Substitutions in a nanobody directed at a ribonuclease P protein

The target was the protein component of ribonuclease P from a Bacillota bacterium, and the sequence used may be only one domain of it.

Target sequence: MKVGRLTKNREFRQVYKQGQAYVGRYVVLYVLPRQSSKVTRTGFTVGKKVGGAVQRNRVRRRLKEAYGLLKPRIRAGYDLVFVARPRALTVRFQVLREEVRFLCTRAKLLIIKEGPISG

The binder was a nanobody (VHH) of 125 residues, numbered sequentially along its chain.

Starting sequence: QVQLVESGGGLVQTGGSLRLSCAASGRNDFVALLGWFRQAPGKEREFVSSILWFVDITFYANSVKGRFTISRDNAKNTVYLQMNSLKAEDTAVYYCAASSGLTPNGPNWDSMKYWGQGTQVTVSS

Co-folded model of the target and the binder:
Amino acid sequence: MKVGRLTKNREFRQVYKQGQAYVGRYVVLYVLPRQSSKVTRTGFTVGKKVGGAVQRNRVRRRLKEAYGLLKPRIRAGYDLVFVARPRALTVRFQVLREEVRFLCTRAKLLIIKEGPISG
Amino acid sequence: QVQLVESGGGLVQTGGSLRLSCAASGRNDFVALLGWFRQAPGKEREFVSSILWFVDITFYANSVKGRFTISRDNAKNTVYLQMNSLKAEDTAVYYCAASSGLTPNGPNWDSMKYWGQGTQVTVSS
Repeated sequence: MKVGRLTKNREFRQVYKQGQAYVGRYVVLYVLPRQSSKVTRTGFTVGKKVGGAVQRNRVRRRLKEAYGLLKPRIRAGYDLVFVARPRALTVRFQVLREEVRFLCTRAKLLIIKEGPISG
Repeated sequence: QVQLVESGGGLVQTGGSLRLSCAASGRNDFVALLGWFRQAPGKEREFVSSILWFVDITFYANSVKGRFTISRDNAKNTVYLQMNSLKAEDTAVYYCAASSGLTPNGPNWDSMKYWGQGTQVTVSS
């Protein structure tokens, strides 16, 4: 599974305009299905209310890292945007990671293991 | 439930200005989107403007772009619509609407679940 990056303002705005929002305490996840796409693309938004440039870059890197741990299990065919809420600045990484996983689970983005082995 | 109350409507002359307010109350910690719609007599309700709660992203109908500005006050759970350079065709009942999520494959305002009672805006002459 390959994961691309959203880089253009138009791409982010389309996800915000048409995507489904999943709201967490530290992160909001926007999900826009792209049924014809063979890849999932991601973007990370950290607004000025989170802090100064250094602080925003740190939060962005932590979000990218948290998502990166899940990326191998993420279904193809989506545009995703993760938006940091101000409280993301001070949250412990493990808590942030668990919330990213929780939001991806709620959005049904994780690859489900085919066929249970047990009966 | 989310409850929305509009205020600030009234009678104004063409070229004038009005500011509408929409106060959100109740279980609004999951509101992701607020917007304004309007309905003139005998016409379908139409989108005016929306704002995403968690990002500084706004949307406007082409007919109001450059004249109307949507904004919010996080401390008051309130969304505003500043309407400048008003025209006769802006006469309508203006509704505030909210949603906890956005629908796929369409404009995000198509998924509005909570609606206010409306406030009348009348632009004369």

The target site combined a helical stretch carrying R13, Y16, K17 and Q18 with strand residues Q20, A21, V23, V28, Y30 and V83. It also included G19, G24, R25 and R85 in loops and K49 and R87 in helices, so it mixed hydrophobic and positively charged side chains. All structures and binding outcomes described here were computed predictions, not measurements.

At the start, the binder's CDR2 residues L52, F54, V55, I57 and F59 lay against the target, as did L102 in CDR3, while T58 and N108 supplied hydrogen bonds. Each design was built on and compared with the best so far, called the reference.

L52V+T103L was predicted to be neutral. Binder V52 kept the leucine's contact with target Y16 and also reached target Y30, while binder F59 gained contact with target R13 and Y16. In CDR3, T103 had only grazed target Q18, G19 and Q20, and the leucine found no lasting partner. The extra contacts brought no clear gain, and the starting design remained the reference.

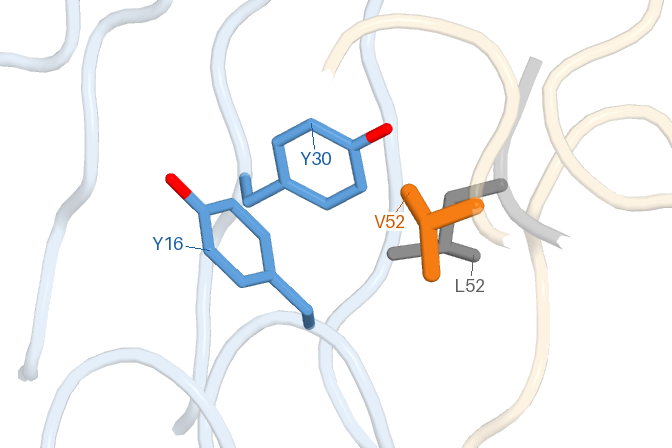
L52V beside target Y16 and Y30, with the old side chain gray, the new one orange and target residues blue. Dashes in these pictures mark polar contacts in a single prediction; the description keeps to bonds found in a majority of the models.

F54Y+P107S was predicted to weaken binding. Binder F54 had rested against target V23, V28 and R85, whereas P107 in CDR3 only brushed target K17. The new complex could not be modelled reliably. A tyrosine hydroxyl may be awkward among the target's valines, but the loss of proline's rigidity could also have mattered.

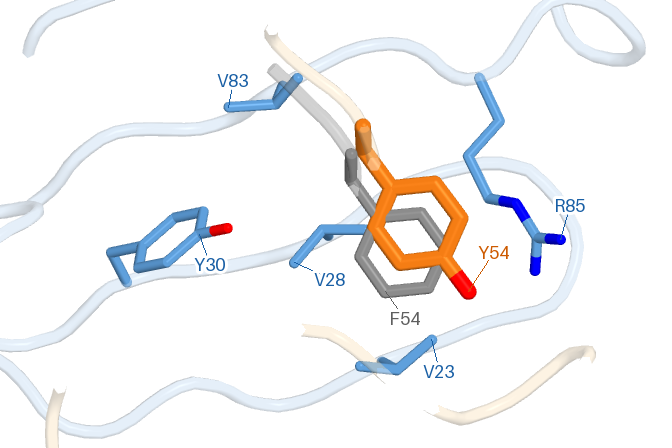
F54Y with target V23, V28, Y30, V83 and R85.

With F59Y+G106P, predicted affinity was about unchanged, and the pair was not kept. Binder Y59 lay against target K17 just as the phenylalanine had, so this position appeared to have room for a hydroxyl. The proline in CDR3 lost the glycine's faint contact with target K17 and Q18, and binder L102 picked up target Q20.

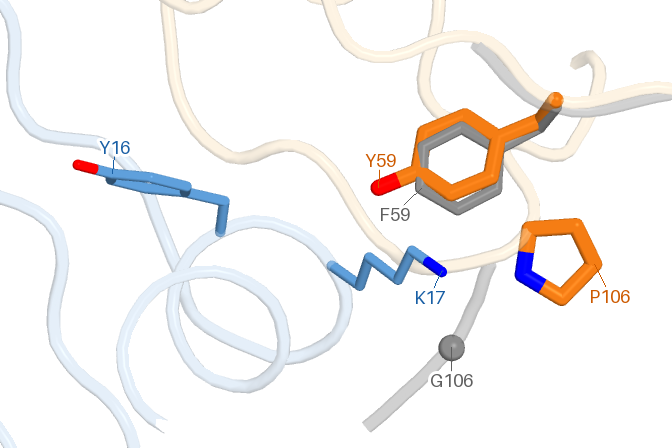
F59Y+G106P near target Y16 and K17, with the old binder laid onto the new pose.

Predicted affinity fell with T103G+N108G, both in CDR3. Binder N108 had hydrogen-bonded to the backbone of target Y16 and K17, and T103 had sat loosely beside target Q18, G19 and Q20. No trustworthy arrangement emerged for the variant. Removing the bonding amide and making the loop more flexible were both plausible causes.

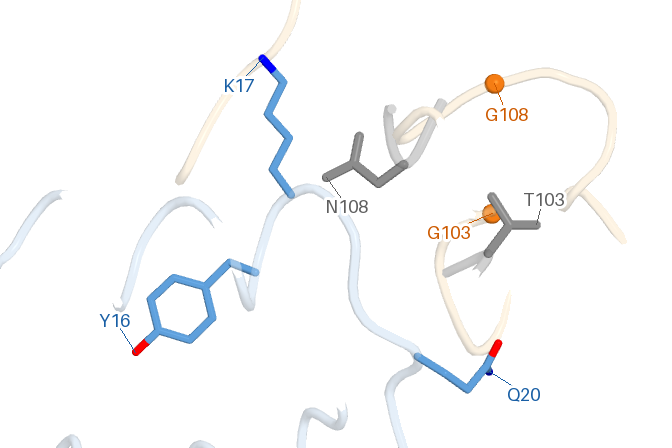
T103G+N108G with target Y16, K17 and Q20.

I57L+N105D was expected neither to help nor to hurt, and the reference stood. In CDR2, leucine covered target R13 and Y16 as isoleucine had, suggesting that either branched hydrocarbon would serve. Binder position 105 stayed off the target, so its new negative charge found no partner on this basic surface.

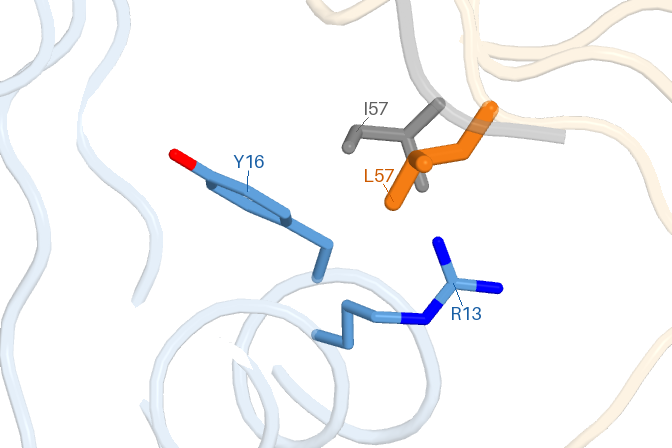
I57L against target R13 and Y16.

F54V+G101L was predicted to be strongly deleterious, and its placement on the target was uncertain. Valine is much smaller than the binder phenylalanine that had spanned target V23, V28 and R85. Leucine added bulk in CDR3 where G101 had skimmed target Q20 and A21. Lost hydrophobic contact, crowding or both could have been responsible.

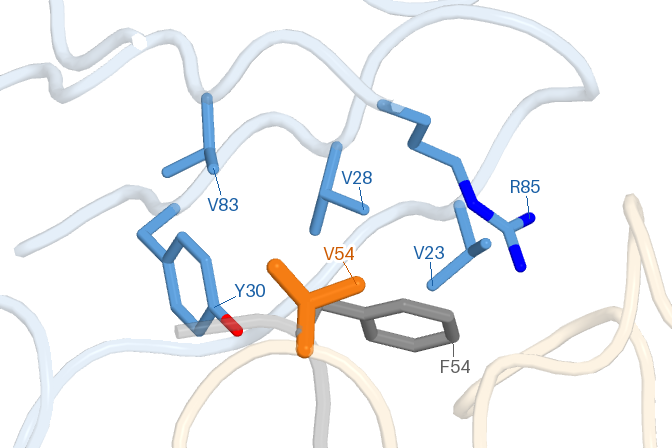
F54V with target V23, V28, Y30, V83 and R85.

F54Y+L102Y was expected to hurt binding. It put tyrosines in place of binder F54, over target V23, V28 and R85, and binder L102, against target Y30. The resulting model was too uncertain to show new contacts. Both sites had received a larger, more polar side chain, and their effects could not be separated.

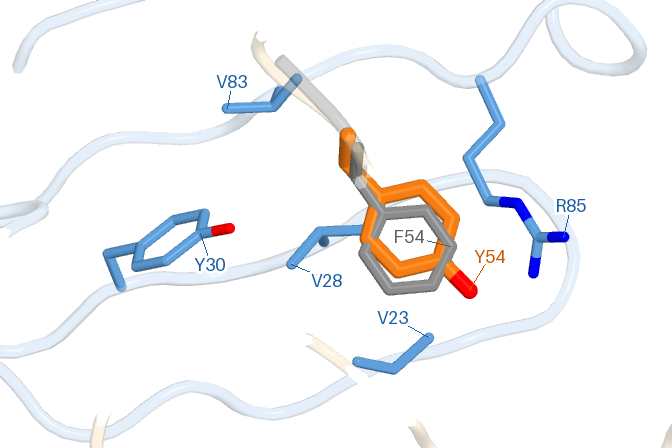
F54Y with target V23, V28, Y30, V83 and R85.

For L52F+G106F, predicted affinity was lower. Binder L52 had leaned on target Y16, and G106 had lain just within reach of target K17 and Q18. With aromatic rings at both positions, the nanobody had no dependable placement. A ring may have been too bulky at 52, where the smaller valine had been tolerated, though F106 could have contributed.

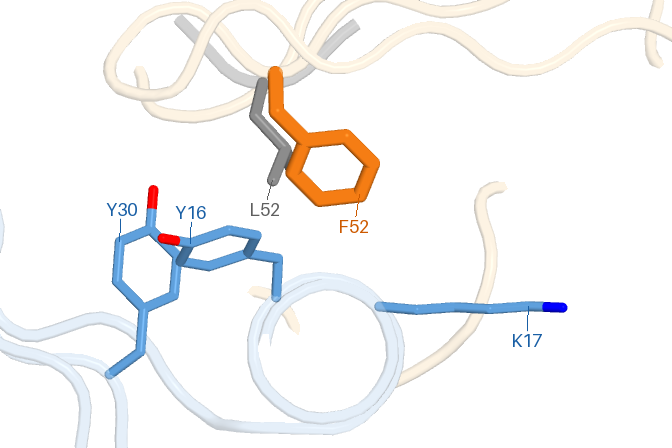
L52F with target Y16, K17 and Y30.

F54Y+P107G was predicted to be deleterious. It altered the binder's contact with target V23, V28 and R85 and removed the proline near target K17, leaving no credible model of the complex. F54Y had now fared poorly with different partners, which cast suspicion on the hydroxyl, although it had never been tested alone.

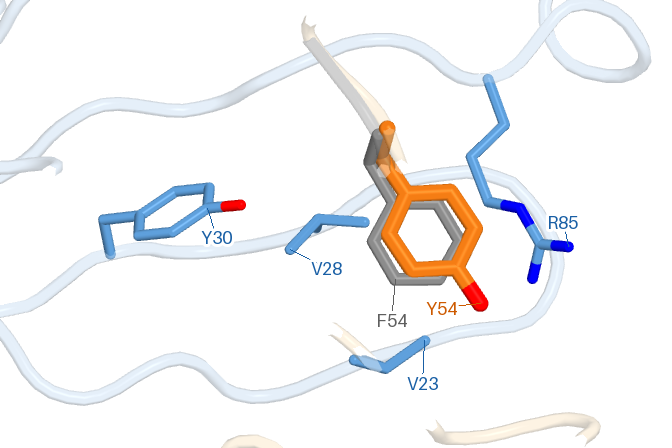
F54Y with target V23, V28, Y30 and R85.

T103N+N108V lowered predicted affinity. Binder V108 could not reproduce the asparagine's hydrogen bonds to the backbone of target Y16 and K17, and it made no stable contact. N103 retained only a slight touch on target Q20. Since position 103 had accepted leucine, the missing hydrogen bonds seemed the likelier cause.

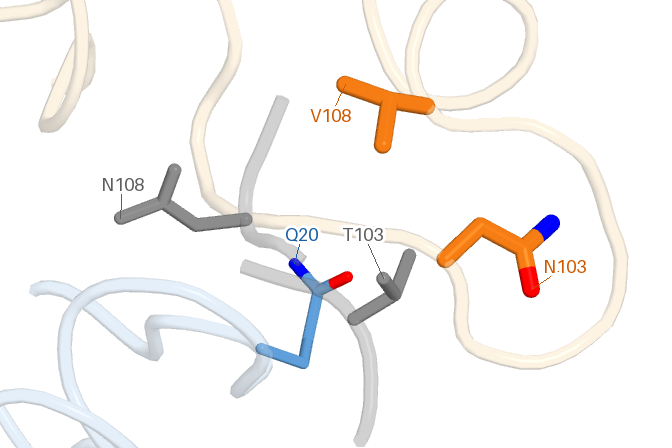
T103N+N108V near target Q20, with the old binder laid onto the new pose.

L52D+P107L was predicted to strengthen binding and became the reference. Where binder L52 had leaned on target Y16, the aspartate lay against target Y30 and hydrogen-bonded to it. A carboxylate is a good acceptor for a tyrosine hydroxyl, and its charge may also have suited the basic site. L107 had no consistent contact, but binder D56 gained a backbone hydrogen bond to target R13, and I57 reached target K17. The contacts pointed toward D52 without excluding an indirect effect of L107.

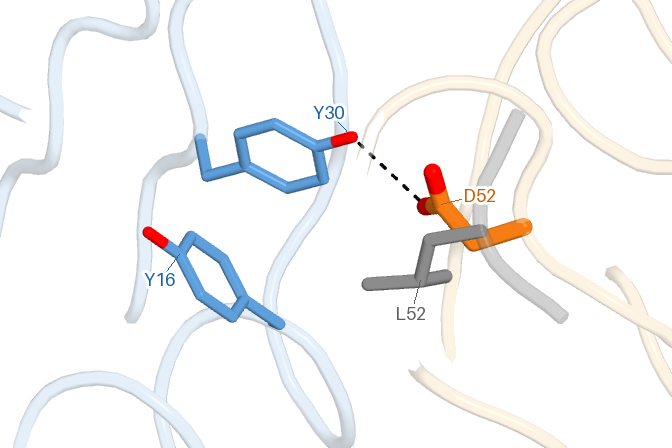
L52D with target Y16 and Y30.

Predicted affinity rose with L102G+G106R, which was carried forward as the new reference. By then binder L102 was only glancing off target Y16, G19, Q20, A21 and Y30. Glycine instead formed a backbone-to-backbone hydrogen bond with target A21, perhaps because losing the side chain let CDR3 approach the strand. Position 106 stayed clear of the target before and after, and the bond from binder D56 to target R13 disappeared.

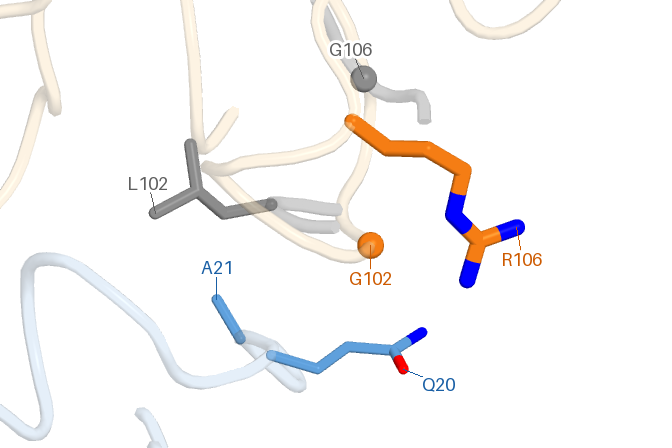
L102G+G106R near target Q20 and A21, with the old binder laid onto the new pose.

F54N+F59Y was expected to hurt binding severely. Binder N54 held on to target V28 but lost V23 and R85. Y59 traded its contact with target K17 for a hydrogen bond to the backbone of target Y16. Binder F30 also left target V23, and binder G102 lost its bond to target A21. Because F59Y had been tolerated earlier, the small polar residue on the hydrophobic patch was the likelier cause.

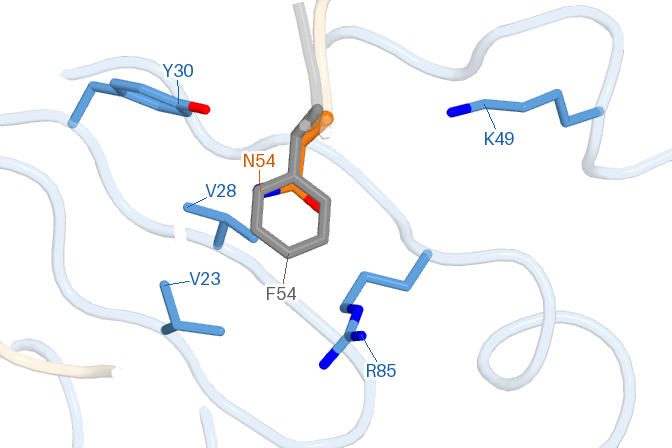
F54N with target V23, V28, Y30, K49 and R85.

With D52V+D56G, predicted affinity fell sharply. Binder V52 touched target Y16 and Y30 but could not hydrogen-bond to Y30, and G56 lost the aspartate's slight contact with target R13. Binder T58 gained a backbone hydrogen bond to that arginine, but binder D29 lost a salt bridge to target R87 and I57 left target K17. Removing two negative charges may have compounded the loss of the bond to Y30.

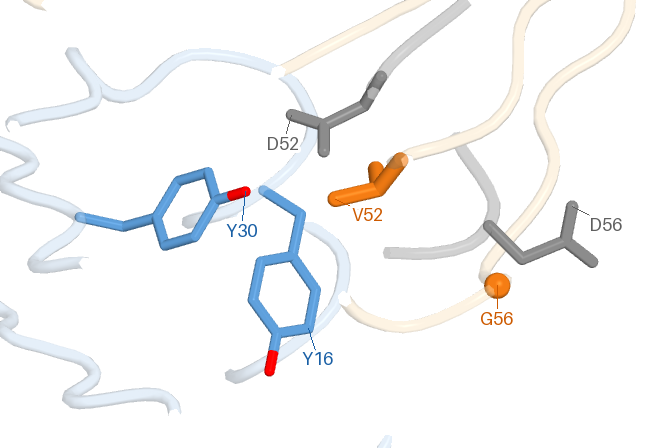
D52V+D56G with target Y16 and Y30.

D52N+D56T was predicted to weaken binding. Although asparagine is close to aspartate in shape, binder N52 lost the hydrogen bond and contact with target Y30 and merely grazed target Y16. T56 stayed as loosely associated with target R13 as D56 had been. This suggested that the carboxylate at 52 mattered, though the charge at 56 had been removed too.

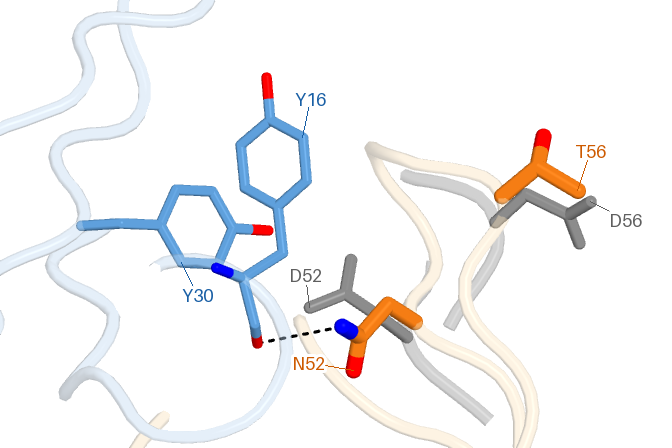
D52N+D56T with target Y16 and Y30.

P104R+W109P was predicted to be beneficial and became the reference. Binder P104 had only skirted target Y16, K17, G19 and Q20, whereas the longer arginine settled against G19 and Q20. Binder T103 gained hydrogen bonds to the backbone of target Y16 and K17, while G102 lost its bond to target A21. Position 109 made no lasting contact with either side chain. Moving a proline within CDR3 may have reshaped the loop, so neither substitution could be credited alone.

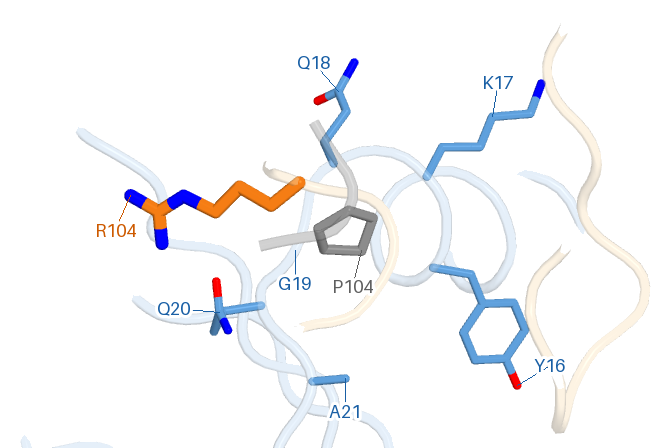
P104R with target Y16, K17, Q18, G19, Q20 and A21.

For A32N+F54V, predicted affinity was lower, and the pair was not kept. In CDR1, N32 made firmer contact with target V23 than alanine had. Binder V54 touched target V28 and V83 but gave up V23 and R85, while binder V55 gained target Y30. These new contacts apparently did not replace the broad surface of the phenylalanine.

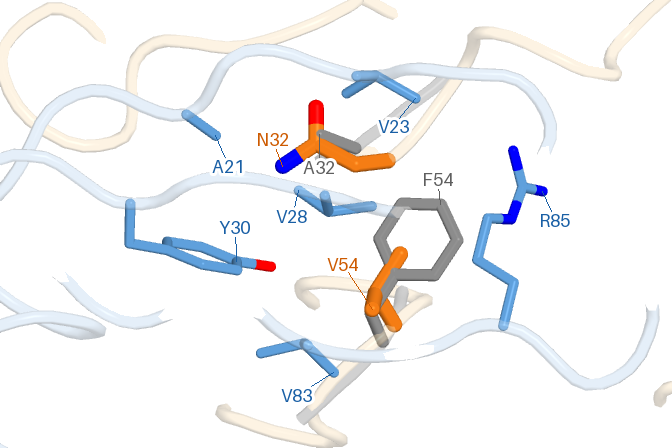
A32N+F54V with target A21, V23, V28, Y30, V83 and R85.

The best design overall carried L52D+L102G+P104R+G106R+P107L+W109P. It was predicted to bind far better than the start, and its interface was modelled with confidence.

Final sequence: QVQLVESGGGLVQTGGSLRLSCAASGRNDFVALLGWFRQAPGKEREFVSSIDWFVDITFYANSVKGRFTISRDNAKNTVYLQMNSLKAEDTAVYYCAASSGGTRNRLNPDSMKYWGQGTQVTVSS

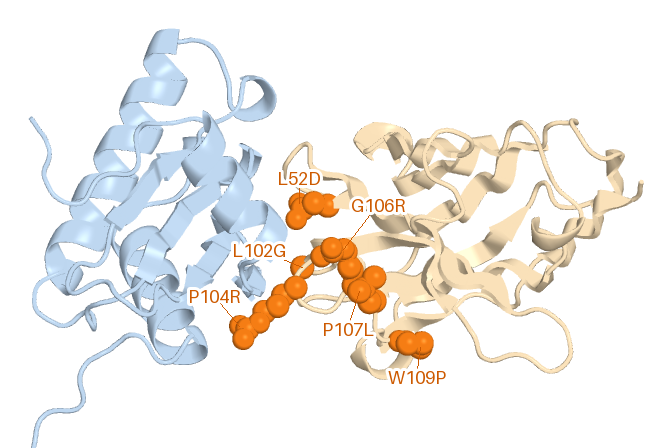
The whole final complex, with the target pale blue, the binder pale orange and side chains that differ from the start shown as orange spheres.

Against this target, the predictions favored a hydrophobic core with well-placed acids. Binder F54 covered target V23, V28 and R85, supported by binder F30 on target V23 and G24 and by V55 on target Y16 and V83. Isoleucine or leucine at binder 57 and an aromatic ring at 59 suited the target helix bearing R13, Y16 and K17. Aspartate was preferred at binder 52, where it bonded to target Y30, and binder D29 formed salt bridges with target R85 and R87. In the framework, N74 hydrogen-bonded to target K49, although binder R72 remained near that like charge.

In CDR3, the predictions favored a loop able to reach the target's backbone. Binder G101 bonded to target Q20 and A21 beside a second glycine at 102, T103 bonded to target Y16 and K17, and R104 lay along target G19 and Q20. The changes to avoid, all tested only in pairs, were replacing F54, neutralizing D52 and D56, adding bulk at 52 or 101, and removing a backbone-bonding side chain, such as N108 in the starting design, with nothing to take over its role.